Substitutions in a nanobody directed at a Streptomyces termitum isomerase

A glutamate stands out among the alanines and leucines of a helical patch on an isomerase from Streptomyces termitum, the target of the nanobody (VHH) described here. All structures and substitution effects below are predictions from a model, and none has been checked by experiment.

Target sequence: MPQIAVDHSAPLDRRGFALALHALLAEATGVPAAACTTRFRRVEEAFTGTGTAERAVAHVDIVLRYGRHDDAKRRISKAVLALLRGHLAPPGDARLSVEIRDFENSYVEG

Starting nanobody: DVQLQASGGGSVQAGGSLRLSCVASQNSGIPVMMGWYRQVPGSQRERVALIAGSTIFYAGSVEGRFTISRDNAKNSIYLQMNNLKPEDSAVYYCRAFYGRWYWGQGTQVTVSS

Predicted structure:
Amino acid sequence: MPQIAVDHSAPLDRRGFALALHALLAEATGVPAAACTTRFRRVEEAFTGTGTAERAVAHVDIVLRYGRHDDAKRRISKAVLALLRGHLAPPGDARLSVEIRDFENSYVEG
Amino acid sequence: DVQLQASGGGSVQAGGSLRLSCVASQNSGIPVMMGWYRQVPGSQRERVALIAGSTIFYAGSVEGRFTISRDNAKNSIYLQMNNLKPEDSAVYYCRAFYGRWYWGQGTQVTVSS
């Protein structure tokens, strides 16, 4: 079942984003939205590039069952990136990123 | 609540074209995602096309023939259906995500051989 972690310092509409993300993943992968789990982790401090000032960030890490081609994952990641940008609350300049990975064979649920 | 108004259905011969429109109520804002689904009696609804941000997903059976587009100023999406086939005959529904999914009423598309 999809496992999602969101690390962010940017202000984010967490509930709105999680609901939209689960709906998108259901459409894109066929996995029921109810099977998705999203966890939010607040980043205390982030530094980007050569900037001397702290810049807001948000990173979405999505783990799915094996079997998708990299092109399909990239298309989903782009859609998730757009959702993430649209759920910044308030809207603002932040460095955003999304990655999709496959579960390892050791994955189990309880 | 959000109301979606779908229109543009009708009858056409195979090889023809139709353009469907779906307008969201003025007070709904811009949806997170919008798309088109279709249903033949006795079957489950199937996704035809979905826009999420700038990413577009099409059903394989319509790719290259159908084009989804949106006009945020009019709070509308469109489905241009070209080279229509009898198997495209269905009730077409628009769908939009505003924290949850909302469905429009269907518009019938009938393609004759």

Residues are numbered sequentially along each chain, not by an antibody convention. In the starting design, that glutamate, target E27, forms a salt bridge with binder R95 in CDR3 and accepts a hydrogen bond from framework Y37. Binder R47 hydrogen-bonds to its backbone, and binder L50 and W101 lie against it. On the same target helix, L19, A20, A23 and L24 are covered by binder M33, F97 and W101, while the stretch from target R75 to H87 is met by binder V32, T55, I56 and F57. Each step is made from, and compared with, the best design so far, called the parent.

Step 1, M33I in CDR1, is predicted to weaken binding greatly. The parent's methionine lies against target A23 and L24, whereas the isoleucine variant cannot be placed reliably on the target. A stiffer, β-branched side chain may fit poorly in this particular parent, but there are no new contacts to confirm that. The starting design is kept.

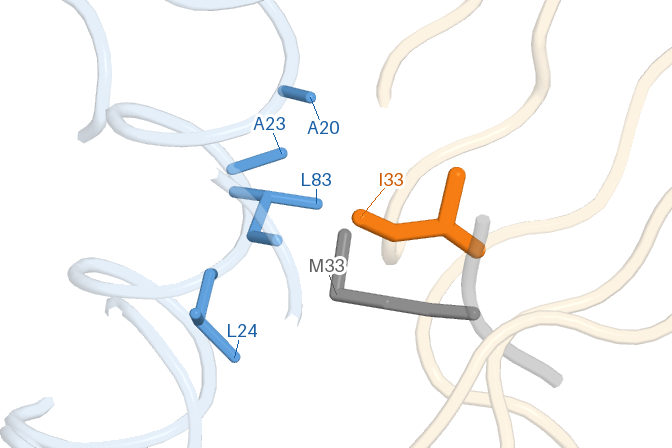
Binder M33I is shown with the old side chain in gray, the new one in orange, and target A20, A23, L24 and L83 in blue. Here and below, any dashes link polar atoms that lie close in one sampled model; some don't hold up in repeat predictions, and the text doesn't count them.

In step 2, F97L in CDR3, predicted affinity decreases sharply. The phenylalanine spans target L19, A20 and A23, where the small alanines leave room for a flat ring. With leucine, no dependable binding mode emerges, suggesting that hydrophobicity alone is not enough here. F97 stays.

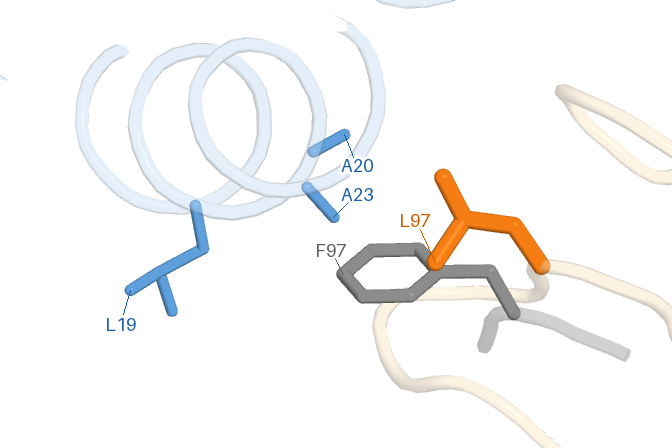
Binder F97L is shown beside target L19, A20 and A23.

Step 3, R95Y in CDR3, is predicted to be strongly deleterious. Tyrosine has no positive charge with which to reproduce the arginine's salt bridge to target E27, and the modelled complex becomes uncertain. Either the lost charge or the bulk of the ring could be responsible. The substitution is discarded.

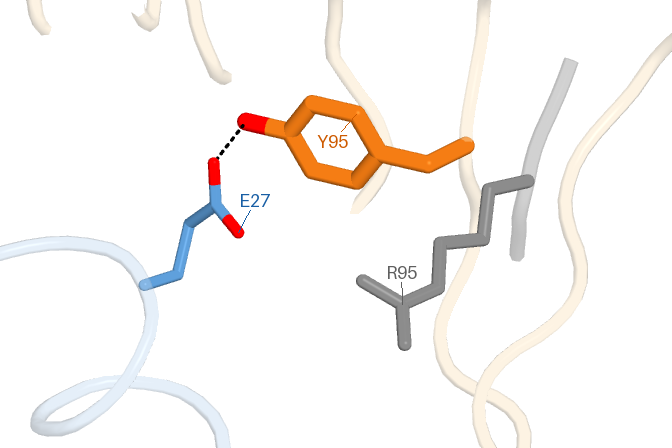
Binder R95Y is shown with target E27.

Step 4 makes M34R in CDR1, which is predicted to weaken binding. Neither side chain keeps in contact with the target, so the interface offers no explanation. This position usually points into the core of a nanobody, where a charge could disturb the support for the loop. The parent is unchanged.

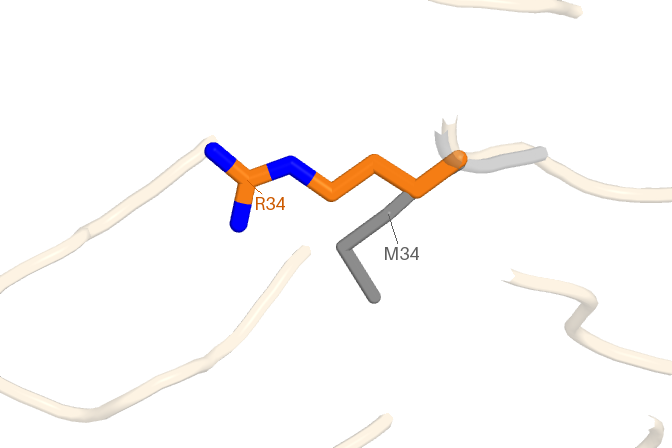
Binder M34R is shown, with no target residue near enough to draw.

With step 5, P31L in CDR1, predicted affinity increases. Neither proline nor leucine touches the target consistently, but binder V32 now reaches target A82, and binder T55 reaches target R75. The effect appears indirect: releasing the backbone constraint of proline may let the nanobody settle more closely against that helix. This variant becomes the parent.

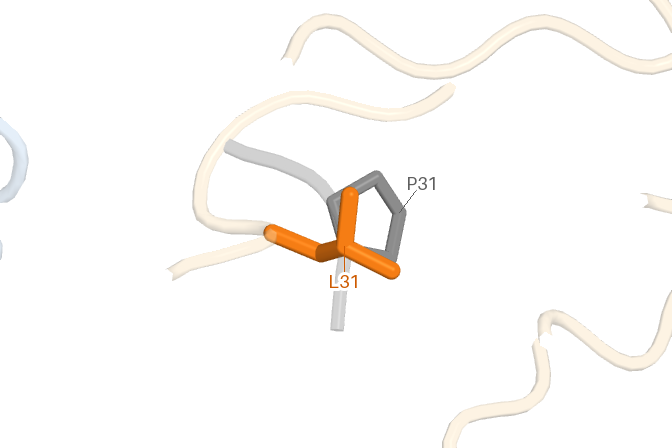
Binder P31L is shown, with no target residue within drawing range.

Step 6, I56A in CDR2, is predicted to be beneficial. Position 56 hydrogen-bonds to target R75 through its backbone, so the bond survives the shorter side chain. Nearby, binder A52 gains contact with target A79 and binder F57 with target R75 and I76, although binder T55 loses a hydrogen bond to the backbone of target A79. Removing bulk plausibly lets CDR2 lie closer to the helix. The parent now carries P31L+I56A.

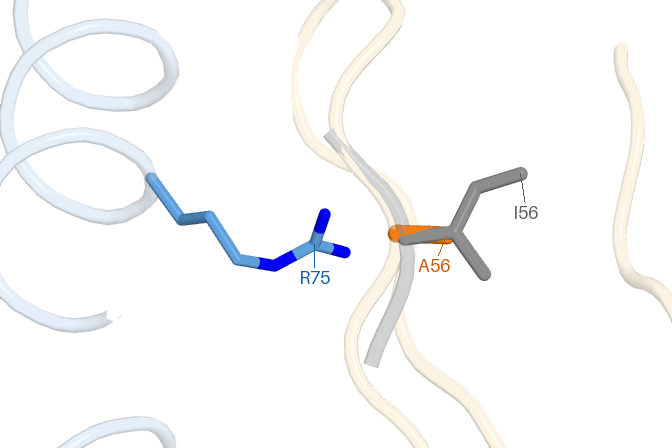
Binder I56A is shown next to target R75.

Step 7, V32L in CDR1, is predicted to be neutral. Valine rests on target A82 and L83, while the longer leucine keeps L83 and trades A82 for G86. The nonpolar contact seems to slide along the helix without improving, and the parent retains V32.

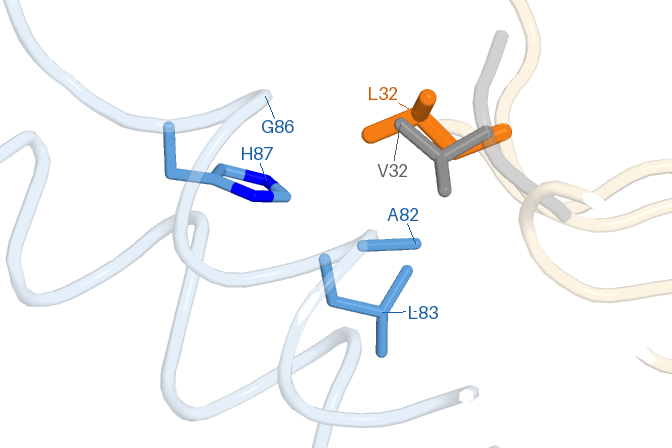
Binder V32L is shown with target A82, L83, G86 and H87.

Step 8 combines V32H+F57E, in CDR1 and CDR2, and predicted affinity falls steeply. In the parent, V32 meets target A82 and L83, and F57 bridges the two helices by touching target A28, R75, I76 and A79. The variant has no well-defined position on the target. Burying polar groups on these largely nonpolar surfaces is probably costly, even with target R75 nearby as a possible partner for glutamate. The separate effects are unknown, and neither substitution is kept.

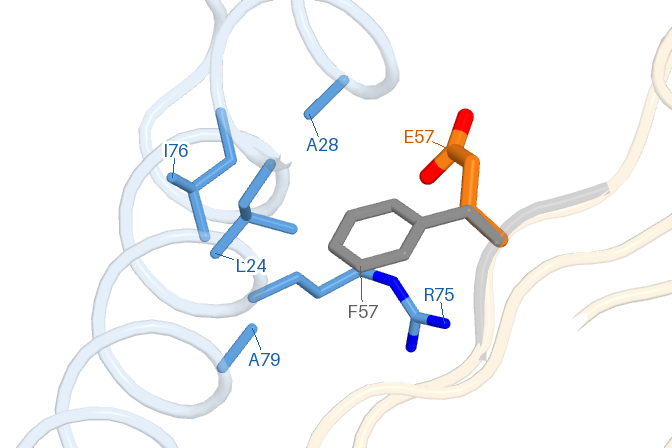
Binder F57E is shown with the variant superimposed on the earlier design's pose, among target L24, A28, R75, I76 and A79.

Step 9 applies M33I to the P31L+I56A parent, and predicted affinity is essentially unchanged. Isoleucine keeps the methionine's contact with target L24, gives up A23, and picks up A20 and L83. The contrast with step 1 shows that tolerance of a substitution can depend on the rest of the binder, perhaps here because the loops are seated differently. With no gain predicted, M33 remains.

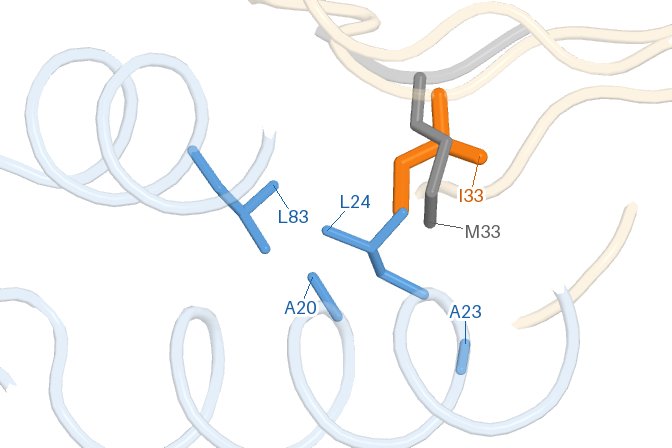
Binder M33I is shown among target A20, A23, L24 and L83.

Step 10, T55V in CDR2, is predicted to have little effect on binding. Replacing the hydroxyl with a methyl group preserves contact with target R75 and A79 and adds K78. The aliphatic stems of arginine and lysine can accommodate a nonpolar neighbor, but the added contact brings no clear advantage. The parent keeps T55.

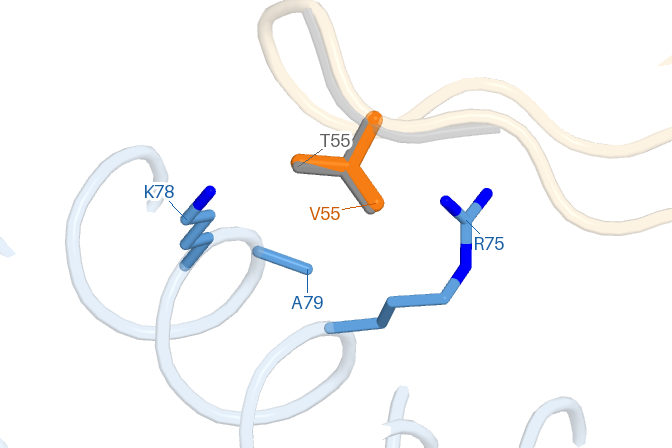
Binder T55V is shown beside target R75, K78 and A79.

In step 11, F97V is predicted to be neutral. Valine still touches target L19 and A20 but no longer A23. Elsewhere, binder M33 moves from target A23 to A20 and L83, binder F57 exchanges target R75 for L24, and the salt bridge between binder R95 and target E27 disappears. The new nonpolar contacts may offset the losses. The substitution is not carried forward.

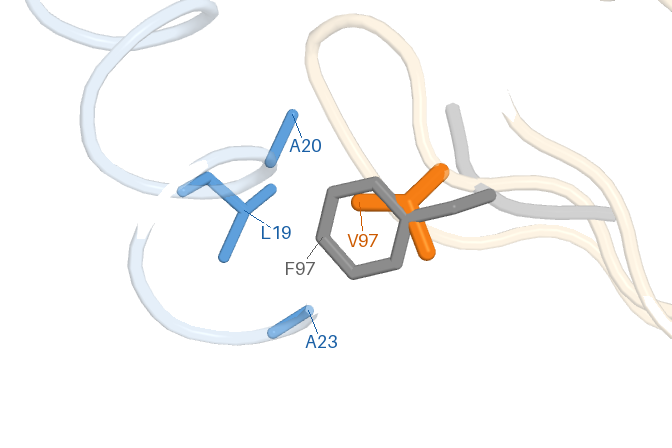
Binder F97V is shown with target L19, A20 and A23.

Step 12 makes F97L in the current parent and is predicted to weaken binding severely. Of the ring's partners, leucine retains only target A20. Binder F57 leaves target R75, and target E27 loses both its salt bridge to binder R95 and its contact with binder W101. Because the neutral valine variant is smaller still and also lacks the salt bridge, neither size nor that bridge alone explains the result. The lost contacts with target L19 and between W101 and E27 are likelier causes. F97 is retained.

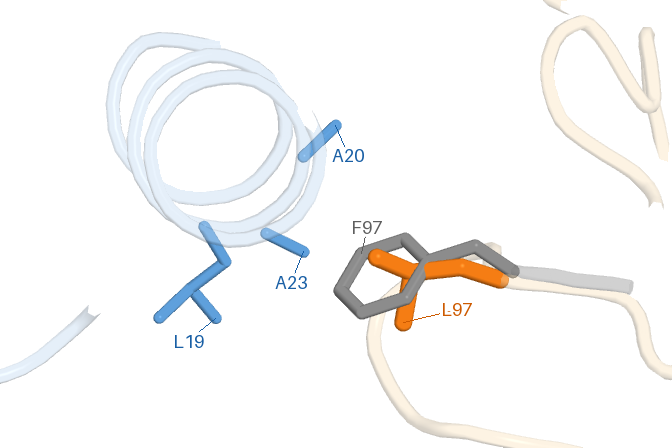
Binder F97L is shown against target L19, A20 and A23.

Step 13, A56Y+R95N, is predicted to be highly deleterious. The parent's backbone hydrogen bond from A56 to target R75 and salt bridge from R95 to target E27 give way to a complex too uncertain to interpret. Tyrosine adds bulk where trimming is favorable in step 6, and asparagine lacks the reach and charge of arginine. Either or both may matter, and the pair is dropped.

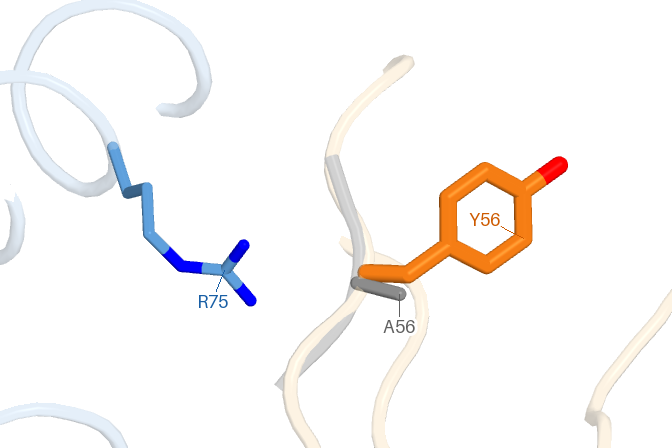
Binder A56Y is shown near target R75.

With step 14, L50A in CDR2, predicted affinity decreases greatly. Leucine lies against target E27, and the alanine variant finds no convincing placement. The larger side chain may shield the glutamate's polar interactions from water or brace neighboring binder residues, which a methyl group could hardly do. L50 stays.

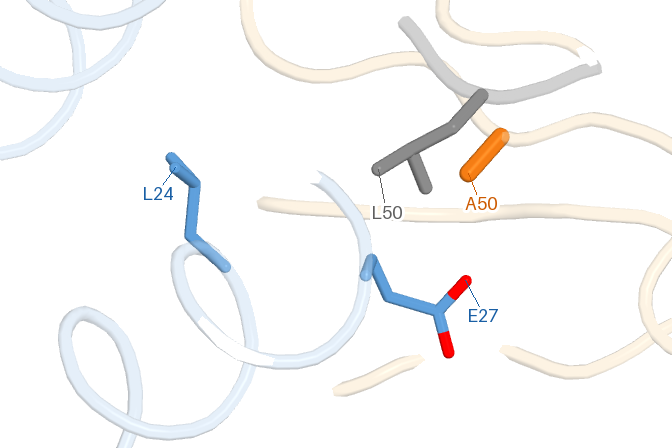
Binder L50A is shown with target L24 and E27.

Step 15, V32L+T55L, is predicted to weaken binding substantially. L32 again trades target A82 for G86 while keeping L83, and L55 adds target K78 to the threonine's R75 and A79. Binder M33 gains target A20, but binder A52 loses target A79 and binder F57 loses target A28. Since V32L alone is neutral, the cost probably comes from T55L or from the combination, with the longer side chains perhaps propping CDR2 away from the target. The parent is unchanged.

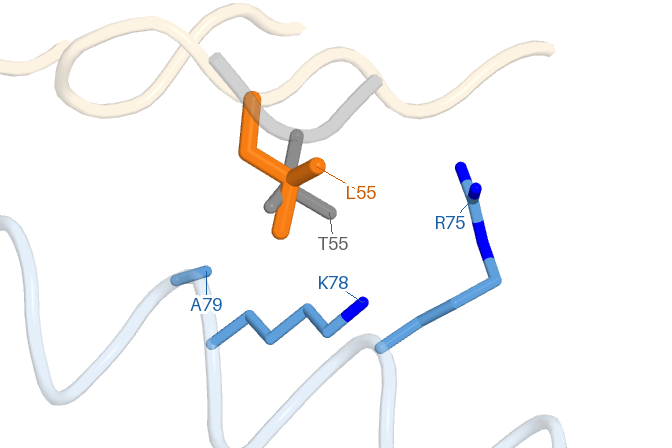
Binder T55L is shown beside target R75, K78 and A79.

Step 16, A52V+T55V in CDR2, is predicted to strengthen binding. Whereas A52 touches only target A79, V52 also reaches L24 and L83, and so spans both helices. V55 adds target K78 to R75 and A79, as in step 10. Because T55V alone is neutral in the same parent, the gain points to V52 filling a nonpolar gap, although it may need V55 to do so. Both substitutions are kept.

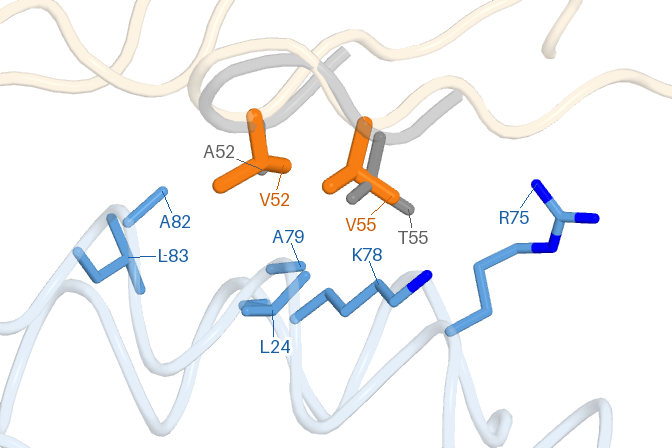
Binder A52V+T55V is shown with target L24, R75, K78, A79, A82 and L83.

The best design overall is P31L+A52V+T55V+I56A. Its predicted binding is much stronger than that of the starting nanobody, and its interface is modelled with confidence.

Final nanobody: DVQLQASGGGSVQAGGSLRLSCVASQNSGILVMMGWYRQVPGSQRERVALIVGSVAFYAGSVEGRFTISRDNAKNSIYLQMNNLKPEDSAVYYCRAFYGRWYWGQGTQVTVSS

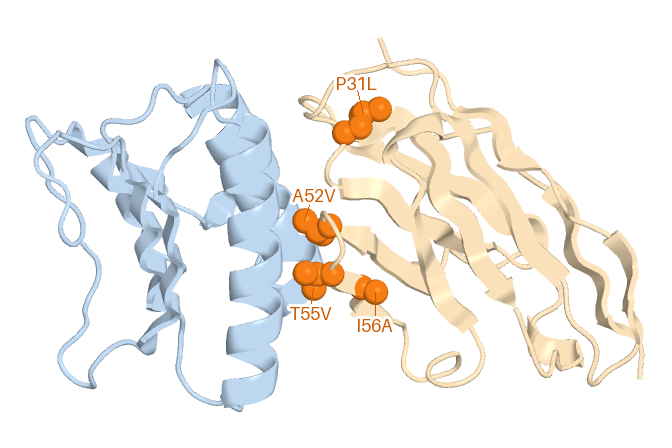
The whole final complex is shown with the target in pale blue, the binder in pale orange, and the side chains that differ from the start as orange spheres.

For this target, the predictions favor a binder that surrounds E27 with polar partners and covers the adjoining helices with closely fitted nonpolar side chains. In the final design, binder R47 and R95 form salt bridges with the glutamate, Y37 donates a hydrogen bond, and L50 and W101 flank it. Binder F97 and M33 cover the surface from target L19 to L24. Valine at 97 and isoleucine at 33 are each tolerated in the P31L+I56A background. Toward the other helix, the favored binder residues are compact valines at 32, 52 and 55, an aromatic ring at 57 and a small residue at 56, with leucine preferred to proline at 31, just outside the interface.

The predictions argue against leucine at binder position 97, alanine at 50, tyrosine at 95 and arginine at 34. They also disfavor the polar pair V32H+F57E, the bulkier pair V32L+T55L and the combination A56Y+R95N, although in these cases the penalty cannot be assigned to a single substitution.